A site that mixes exposed hydrocarbon with charged groups asks a binder to cover the one without stranding the other away from water. The site on the ribbon-helix-helix protein CopG domain-containing protein from Geminocystaceae was of this kind, with aromatic and aliphatic side chains lying among acids, bases and amides on its helices and loops. The binder was a nanobody, and each mutant was compared with its parent, the best design up to that point. All structures and outcomes here came from computational prediction, not measurement, and real binding may differ.

Target sequence: MKKKLFTPIYDENKVRFNLSIDPRLKQKLEELKAKNDISISERVEALYRQHQKIIEGIEVPQSLFLRRKGQRGVGMYSENQQVRVTCGIHITPSAKKFLELSAKQKGTDCSKLIELALKQIYD

Starting nanobody sequence: QVQLQESGGGLVQAGGSLRLSCAASEHKGVIFVTGWFRQAPGKEREFVAAILWNDGDTYYADSVKGRFTISRDNAKRTQYLQMSSLKPEDTAVYYCAAGDIFTGVPEPKRWDYWGQGTQVTVSS

In the starting model, the nanobody's CDR3 loop supplied most of the interface, between Asp100 and Asp112. Outside that loop, binder Val30 and Phe32 rested on target Ile121 and Gln50, respectively, while binder Phe47 and Tyr59 met target Phe6.

## Ile101Leu/Thr103Ile

The CDR3 mutant Ile101Leu/Thr103Ile was a poorer predicted binder than the starting design, which remained the parent. Binder Ile101 had nestled against target Ile38, Arg43 and Ala46, whereas Thr103 only grazed target Glu42. The mutant could not be placed reliably, so its contacts were unknown. Leucine's different branching or the added bulk at 103 may have spoiled the fit.

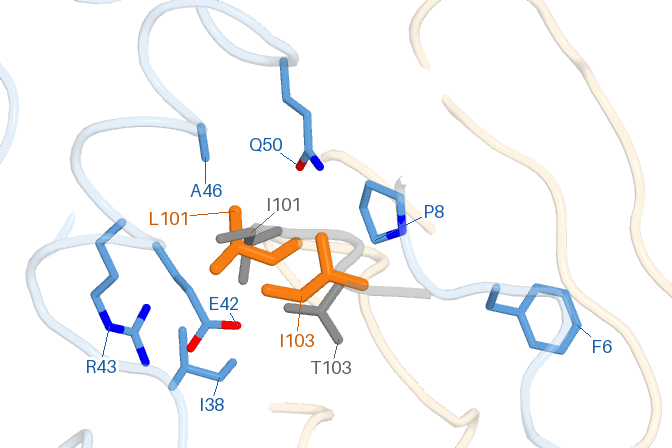
Ile101Leu/Thr103Ile is shown with old side chains in gray, new ones in orange and target residues in blue, including Ile38, Glu42, Arg43 and Ala46. Each close-up shows one of several predicted models, with close polar atoms joined by dashes; only those that persist from model to model count as bonds in the text.

## Phe32Leu/Tyr59Arg

Phe32Leu/Tyr59Arg was predicted to destabilize the complex and was dropped. In the parent, Phe32 of CDR1 lay against target Gln50, and Tyr59 of CDR2 against target Phe6. No dependable pose emerged for the mutant. Both mutations removed a flat ring, so lost packing surface was a plausible cause, although neither could be blamed individually.

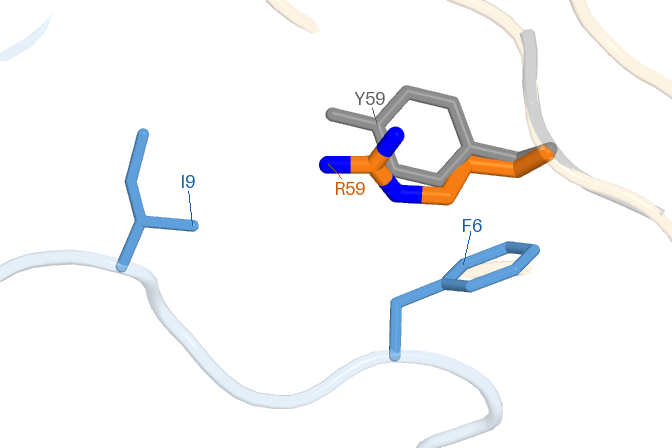
Tyr59Arg is shown near target Phe6 and Ile9, with the mutant overlaid on the parent's pose.

## Pro106Leu/Arg110Glu

Introducing Pro106Leu/Arg110Glu into CDR3 gave a poorer predicted binder, and the parent was retained. Binder Pro106 had touched target Leu5. Binder Arg110 had formed salt bridges with target Asp37 and Glu42, donated a hydrogen bond to the Asp37 backbone and leaned on Ile38. The mutant's position was uncertain, but a glutamate facing those acids would probably be repelled, and losing the proline may also have loosened the loop.

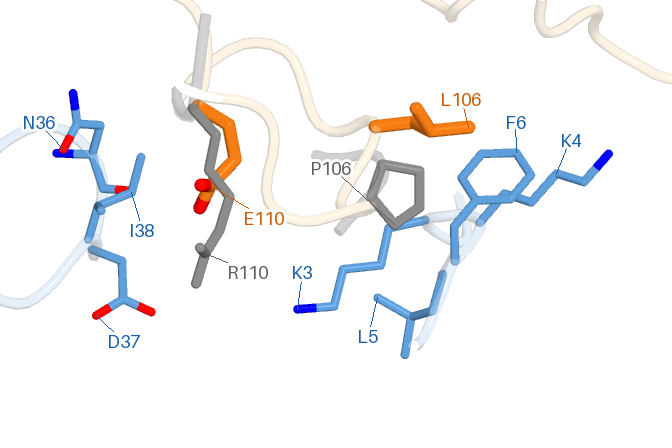
Pro106Leu/Arg110Glu is shown with target residues including Leu5, Phe6, Asp37 and Ile38.

## Val105Asp

Val105Asp left the predicted stability of the complex about the same and was not adopted. This CDR3 position only brushed target Lys2, whether it held valine or aspartate. The acid formed no salt bridge with that lysine in the model, which suggested that a nearby opposite charge offered little at the rim of the interface.

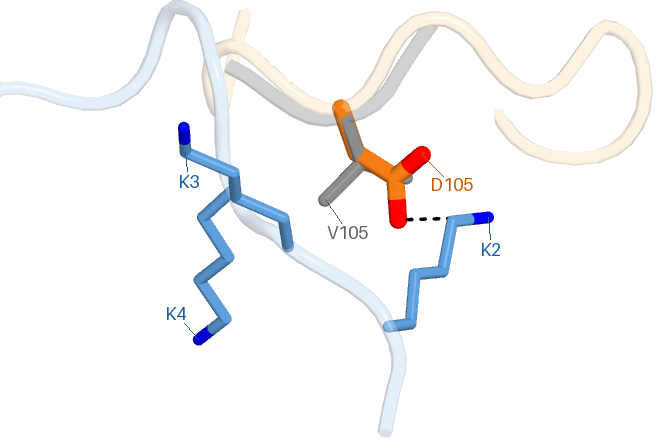
Val105Asp is shown beside target Lys2, Lys3 and Lys4.

## Asp57Ser

With Asp57Ser in CDR2, predicted binding was essentially unchanged, so the parent stood. Neither side chain made lasting contact with the target, which probably explained why the charge was dispensable. Elsewhere, binder Lys109 gained a backbone hydrogen bond to target Asn36, without evident benefit.

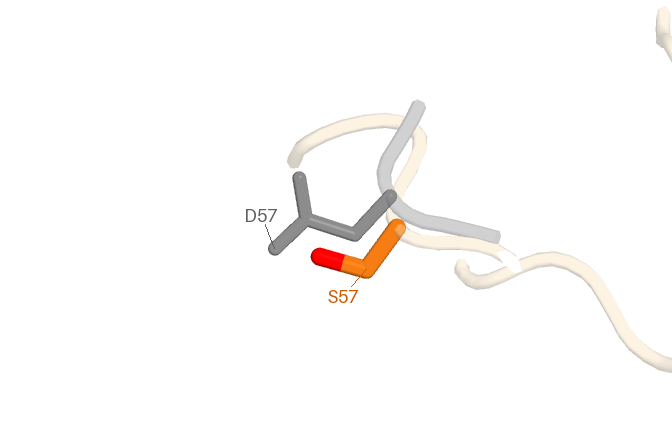
Asp57Ser is shown with no target residue near enough to be drawn.

## Lys109Pro/Arg110Leu

The CDR3 pair Lys109Pro/Arg110Leu was predicted to destabilize the complex severely and was discarded. Binder Lys109 had lain along target Asn36 and Asp37, next to the salt bridges from Arg110 to target Asp37 and Glu42. The mutant had no trustworthy pose. Leucine cannot pair with acids, and proline restricts the backbone, so the mutations may have removed a polar anchor and distorted the loop carrying it.

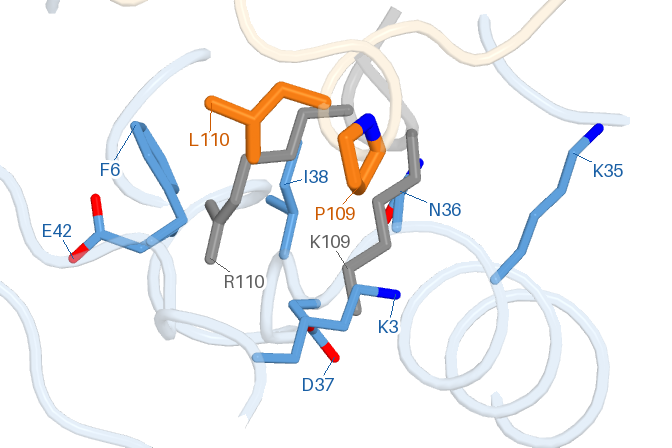
Lys109Pro/Arg110Leu is shown with target residues including Asn36, Asp37, Ile38 and Glu42.

## Thr34Val

Thr34Val in CDR1 made neither a better nor a poorer predicted binder and was not carried forward. It exchanged a hydroxyl for a methyl group of similar size, at a position that did not steadily engage the target before or after. The backbone hydrogen bond between binder Lys109 and target Asn36 appeared again, still with no clear gain.

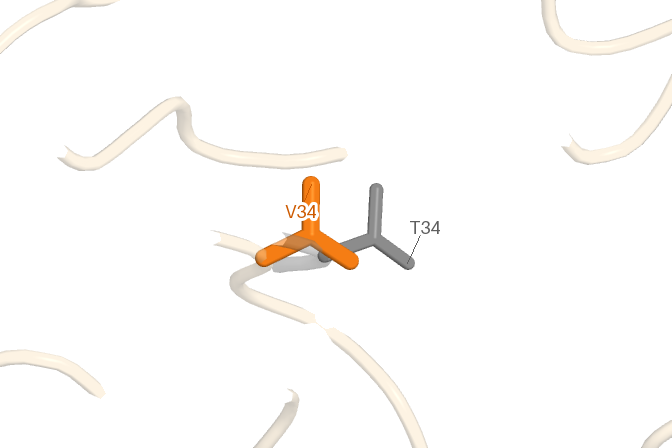
Thr34Val is shown without target residues, none being close enough to draw.

## Phe32Glu/Gly104Ile

Phe32Glu/Gly104Ile produced a much poorer predicted binder, leaving the parent in place. Phe32 of CDR1 had covered target Gln50, and Gly104 of CDR3 had made a main-chain hydrogen bond to the backbone of target Phe6. New contacts could not be assigned with confidence. Glycine lets backbones approach closely, so a branched side chain may have obstructed this pairing, while glutamate at 32 replaced a packing surface with a charge that is costly to bury.

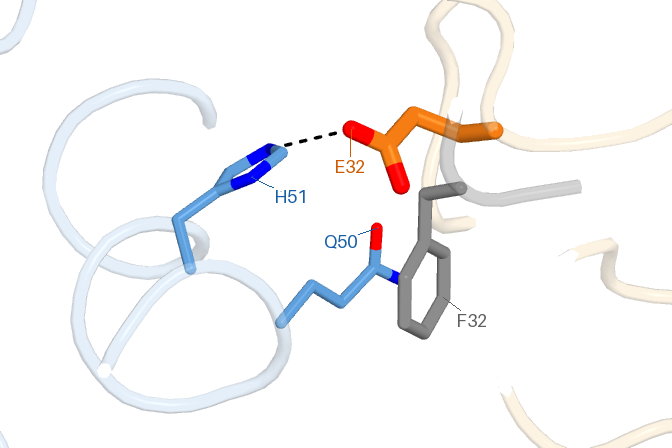
Phe32Glu is shown next to target Gln50 and His51.

## Ile101Met/Phe102Gly

Together, the CDR3 mutations Ile101Met/Phe102Gly were predicted to destabilize the complex, and neither was kept. Binder Ile101 had occupied the patch formed by target Ile38, Arg43 and Ala46, while Phe102 had contacted target Phe6 and hydrogen-bonded through its backbone to target Gln50. The mutant's placement was unreliable. Methionine and glycine are both more flexible than the residues they replaced, and may have left this segment less able to hold its shape.

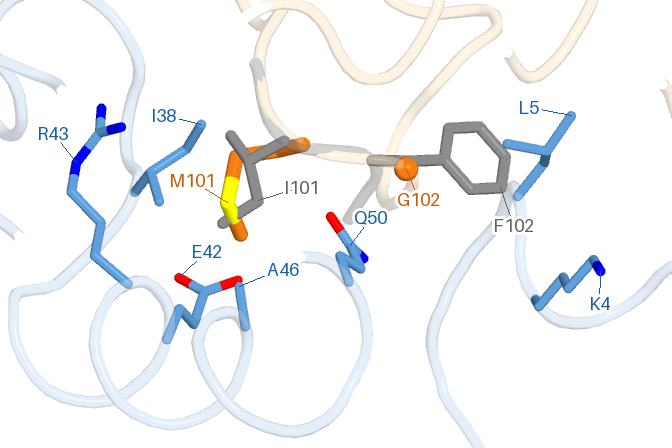
Ile101Met/Phe102Gly is shown with target residues including Ile38, Arg43, Ala46 and Gln50.

## Trp53Arg

Trp53Arg in CDR2 was predicted to stabilize the complex, and this mutant became the parent. Neither tryptophan nor arginine held a persistent contact with the target, so the contacts did not explain the gain. An indirect effect on loop conformation or overall charge was possible.

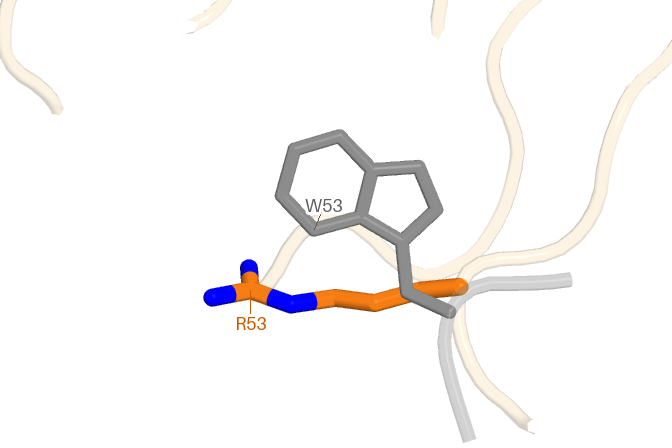
Trp53Arg is shown with no target residue within drawing distance.

## Tyr59Asp/Ile101Leu

Added to the parent carrying Arg53, Tyr59Asp/Ile101Leu gave a far poorer predicted binder and was rejected. Tyr59 of CDR2 had rested on target Phe6, and Ile101 of CDR3 on target Ile38 and Ala46. No reliable arrangement was found for the mutant. Aspartate would be an unlikely partner for a phenyl ring, and leucine may have fitted less well than isoleucine, but their effects were not separated.

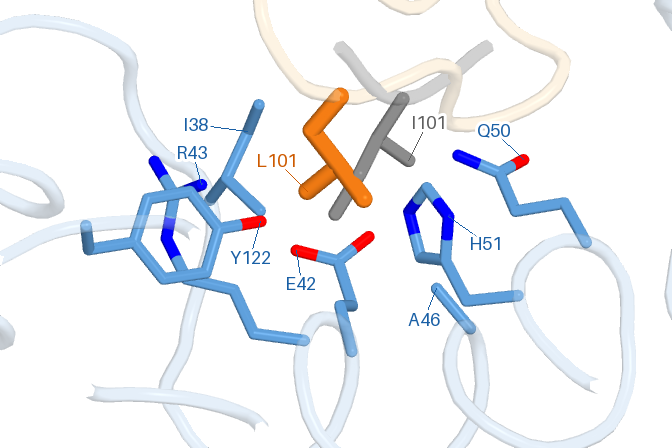
Ile101Leu is shown among target residues including Ile38, Glu42, Arg43 and Ala46.

## Phe102Arg/Pro106Arg

Phe102Arg/Pro106Arg was predicted to destabilize the complex greatly, and the parent was unchanged. Both CDR3 residues had packed against target Phe6 in this parent, and Phe102 also made its backbone hydrogen bond to target Gln50. Although the mutant's pose was unresolved, crowding long cationic side chains around a hydrophobic ring, near the target's lysine-rich N terminus, was probably unfavorable.

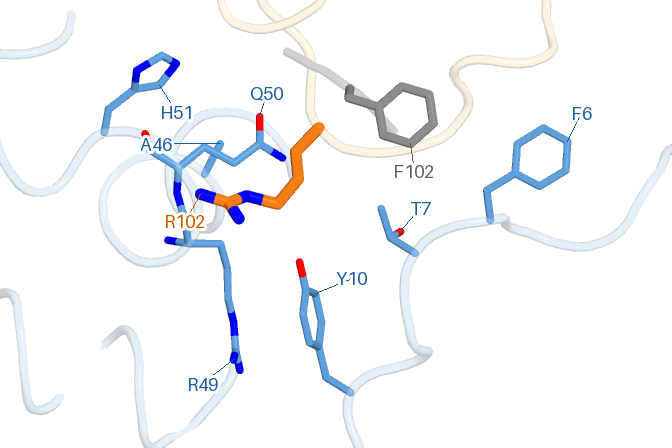
Phe102Arg is shown with the mutant superposed on the parent's pose, near target residues including Phe6, Tyr10, Arg49 and Gln50.

## Asp100Asn/Phe102Asn

The CDR3 mutant Asp100Asn/Phe102Asn was a far better predicted binder and took over as parent. Binder Asp100 had formed a salt bridge with target Arg43 and a hydrogen bond to target Tyr122. Asn100 lost these, kept the backbone hydrogen bond to target His51 and the packing against Tyr122, and additionally reached target Ile121. Binder Asn102 preserved the backbone hydrogen bond to target Gln50 but no longer touched Phe6.

A neutral amide may have been easier than a carboxylate to bury beside target Ile121 and Tyr122, even at the cost of a salt bridge. Because the mutations came together, however, the gain could not be assigned to either.

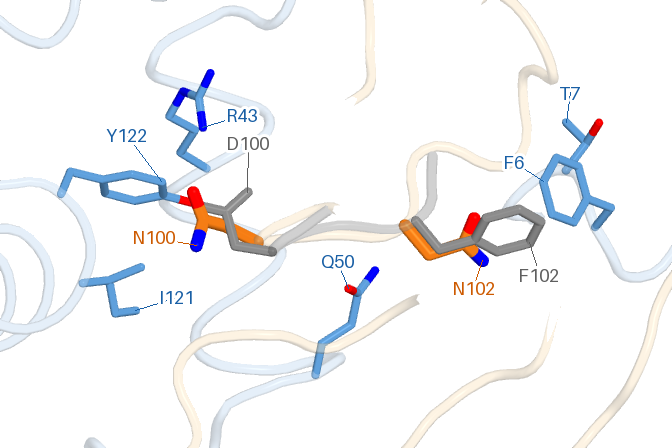
Asp100Asn/Phe102Asn is shown with target residues including Phe6, Arg43, Gln50, Ile121 and Tyr122.

## Asn102Phe/Thr103Val

Asn102Phe/Thr103Val was predicted to stabilize the complex further, and both CDR3 mutations were carried forward. The restored Phe102 regained contact with target Phe6 and kept the backbone hydrogen bond to target Gln50. Val103 sat against target Ile38, as threonine had in this parent, but presented a wholly nonpolar surface. Meanwhile, binder Arg110 lost its salt bridge to target Glu42 and gained packing against Asp37. Better hydrophobic matching at either mutated position could have accounted for the improvement.

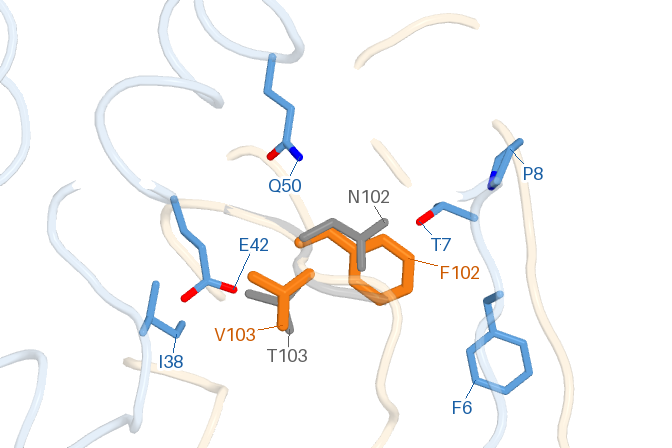
Asn102Phe/Thr103Val is shown with target residues including Phe6, Ile38, Glu42 and Gln50.

## Phe102Trp

Phe102Trp made no appreciable difference to predicted binding, so the parent kept its phenylalanine. Tryptophan reproduced both the packing against target Phe6 and the backbone hydrogen bond to target Gln50. This CDR3 position apparently had room for a larger ring, but the extra surface found no new partner.

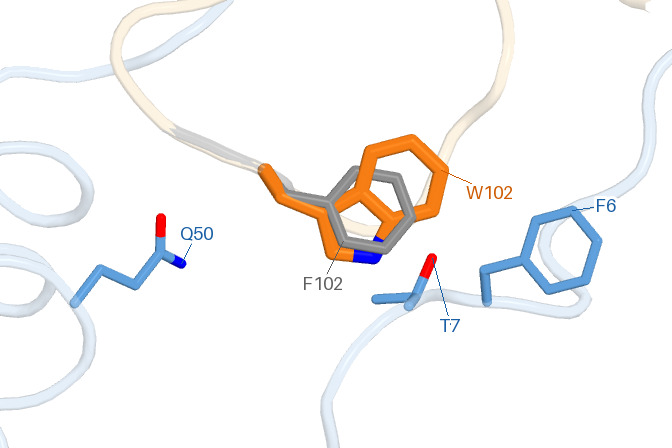
Phe102Trp is shown beside target Phe6, Thr7 and Gln50.

## Arg110Tyr

Arg110Tyr in CDR3 yielded a poorer predicted binder and was not retained. Tyrosine still lay against target Asp37 and Ile38, but lacked arginine's salt bridge to Asp37 and its hydrogen bond to that residue's backbone. New packing of binder Val30 against target His51 and Ile54, and of binder Phe32 against His51, did not compensate. This isolated mutation suggested that the polar interactions of arginine mattered beyond its bulk.

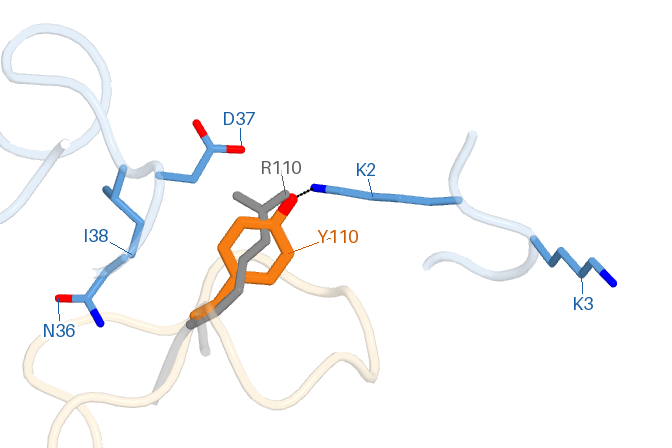
Arg110Tyr is shown with target residues including Asn36, Asp37 and Ile38.

## The final design and the target's preferences

The best design overall carried Trp53Arg/Asp100Asn/Thr103Val relative to the start. It was a far better predicted binder than the starting nanobody, and its interface was modelled with confidence.

Final nanobody sequence: QVQLQESGGGLVQAGGSLRLSCAASEHKGVIFVTGWFRQAPGKEREFVAAILRNDGDTYYADSVKGRFTISRDNAKRTQYLQMSSLKPEDTAVYYCAAGNIFVGVPEPKRWDYWGQGTQVTVSS

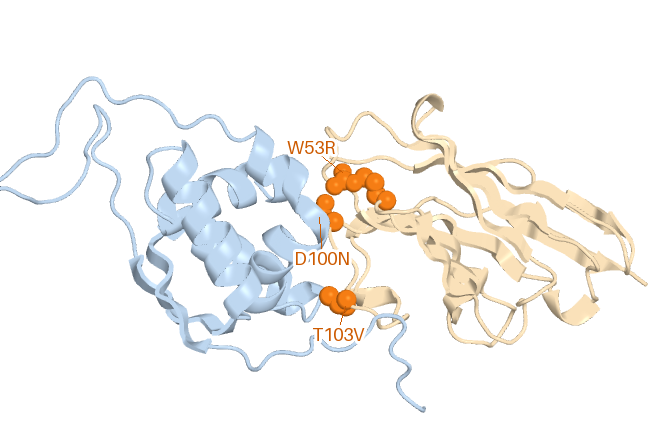
The whole final complex is shown with the target in pale blue, the binder in pale orange and the side chains that differ from the start as orange spheres.

The predictions favored a CDR3 that met the target's nonpolar patches with uncharged residues. This meant asparagine at binder position 100 against target Ile121 and Tyr122, and branched aliphatic residues at 101 and 103, specifically isoleucine and valine, against target Ile38. Target Phe6 was surrounded by binder Phe47, Tyr59, Pro106 and an aromatic residue at 102, where tryptophan matched phenylalanine and asparagine was tolerated alongside Asn100. Backbone hydrogen bonds from binder positions 100, 102 and 104 aligned the loop, while Val30 and Phe32 added packing from CDR1. At the acidic target residue Asp37, the predictions favored arginine at binder position 110, accompanied by Lys109. They also preferred arginine to tryptophan at 53, for reasons the contacts did not reveal.

The clearest change to avoid was replacing binder Arg110, since every mutant that lost it was a poorer predicted binder. On the weaker evidence of paired mutations, the predictions also disfavored placing charges around target Phe6, exchanging binder Ile101 for leucine or methionine, removing the ring of binder Phe32, and adding bulk at binder Gly104.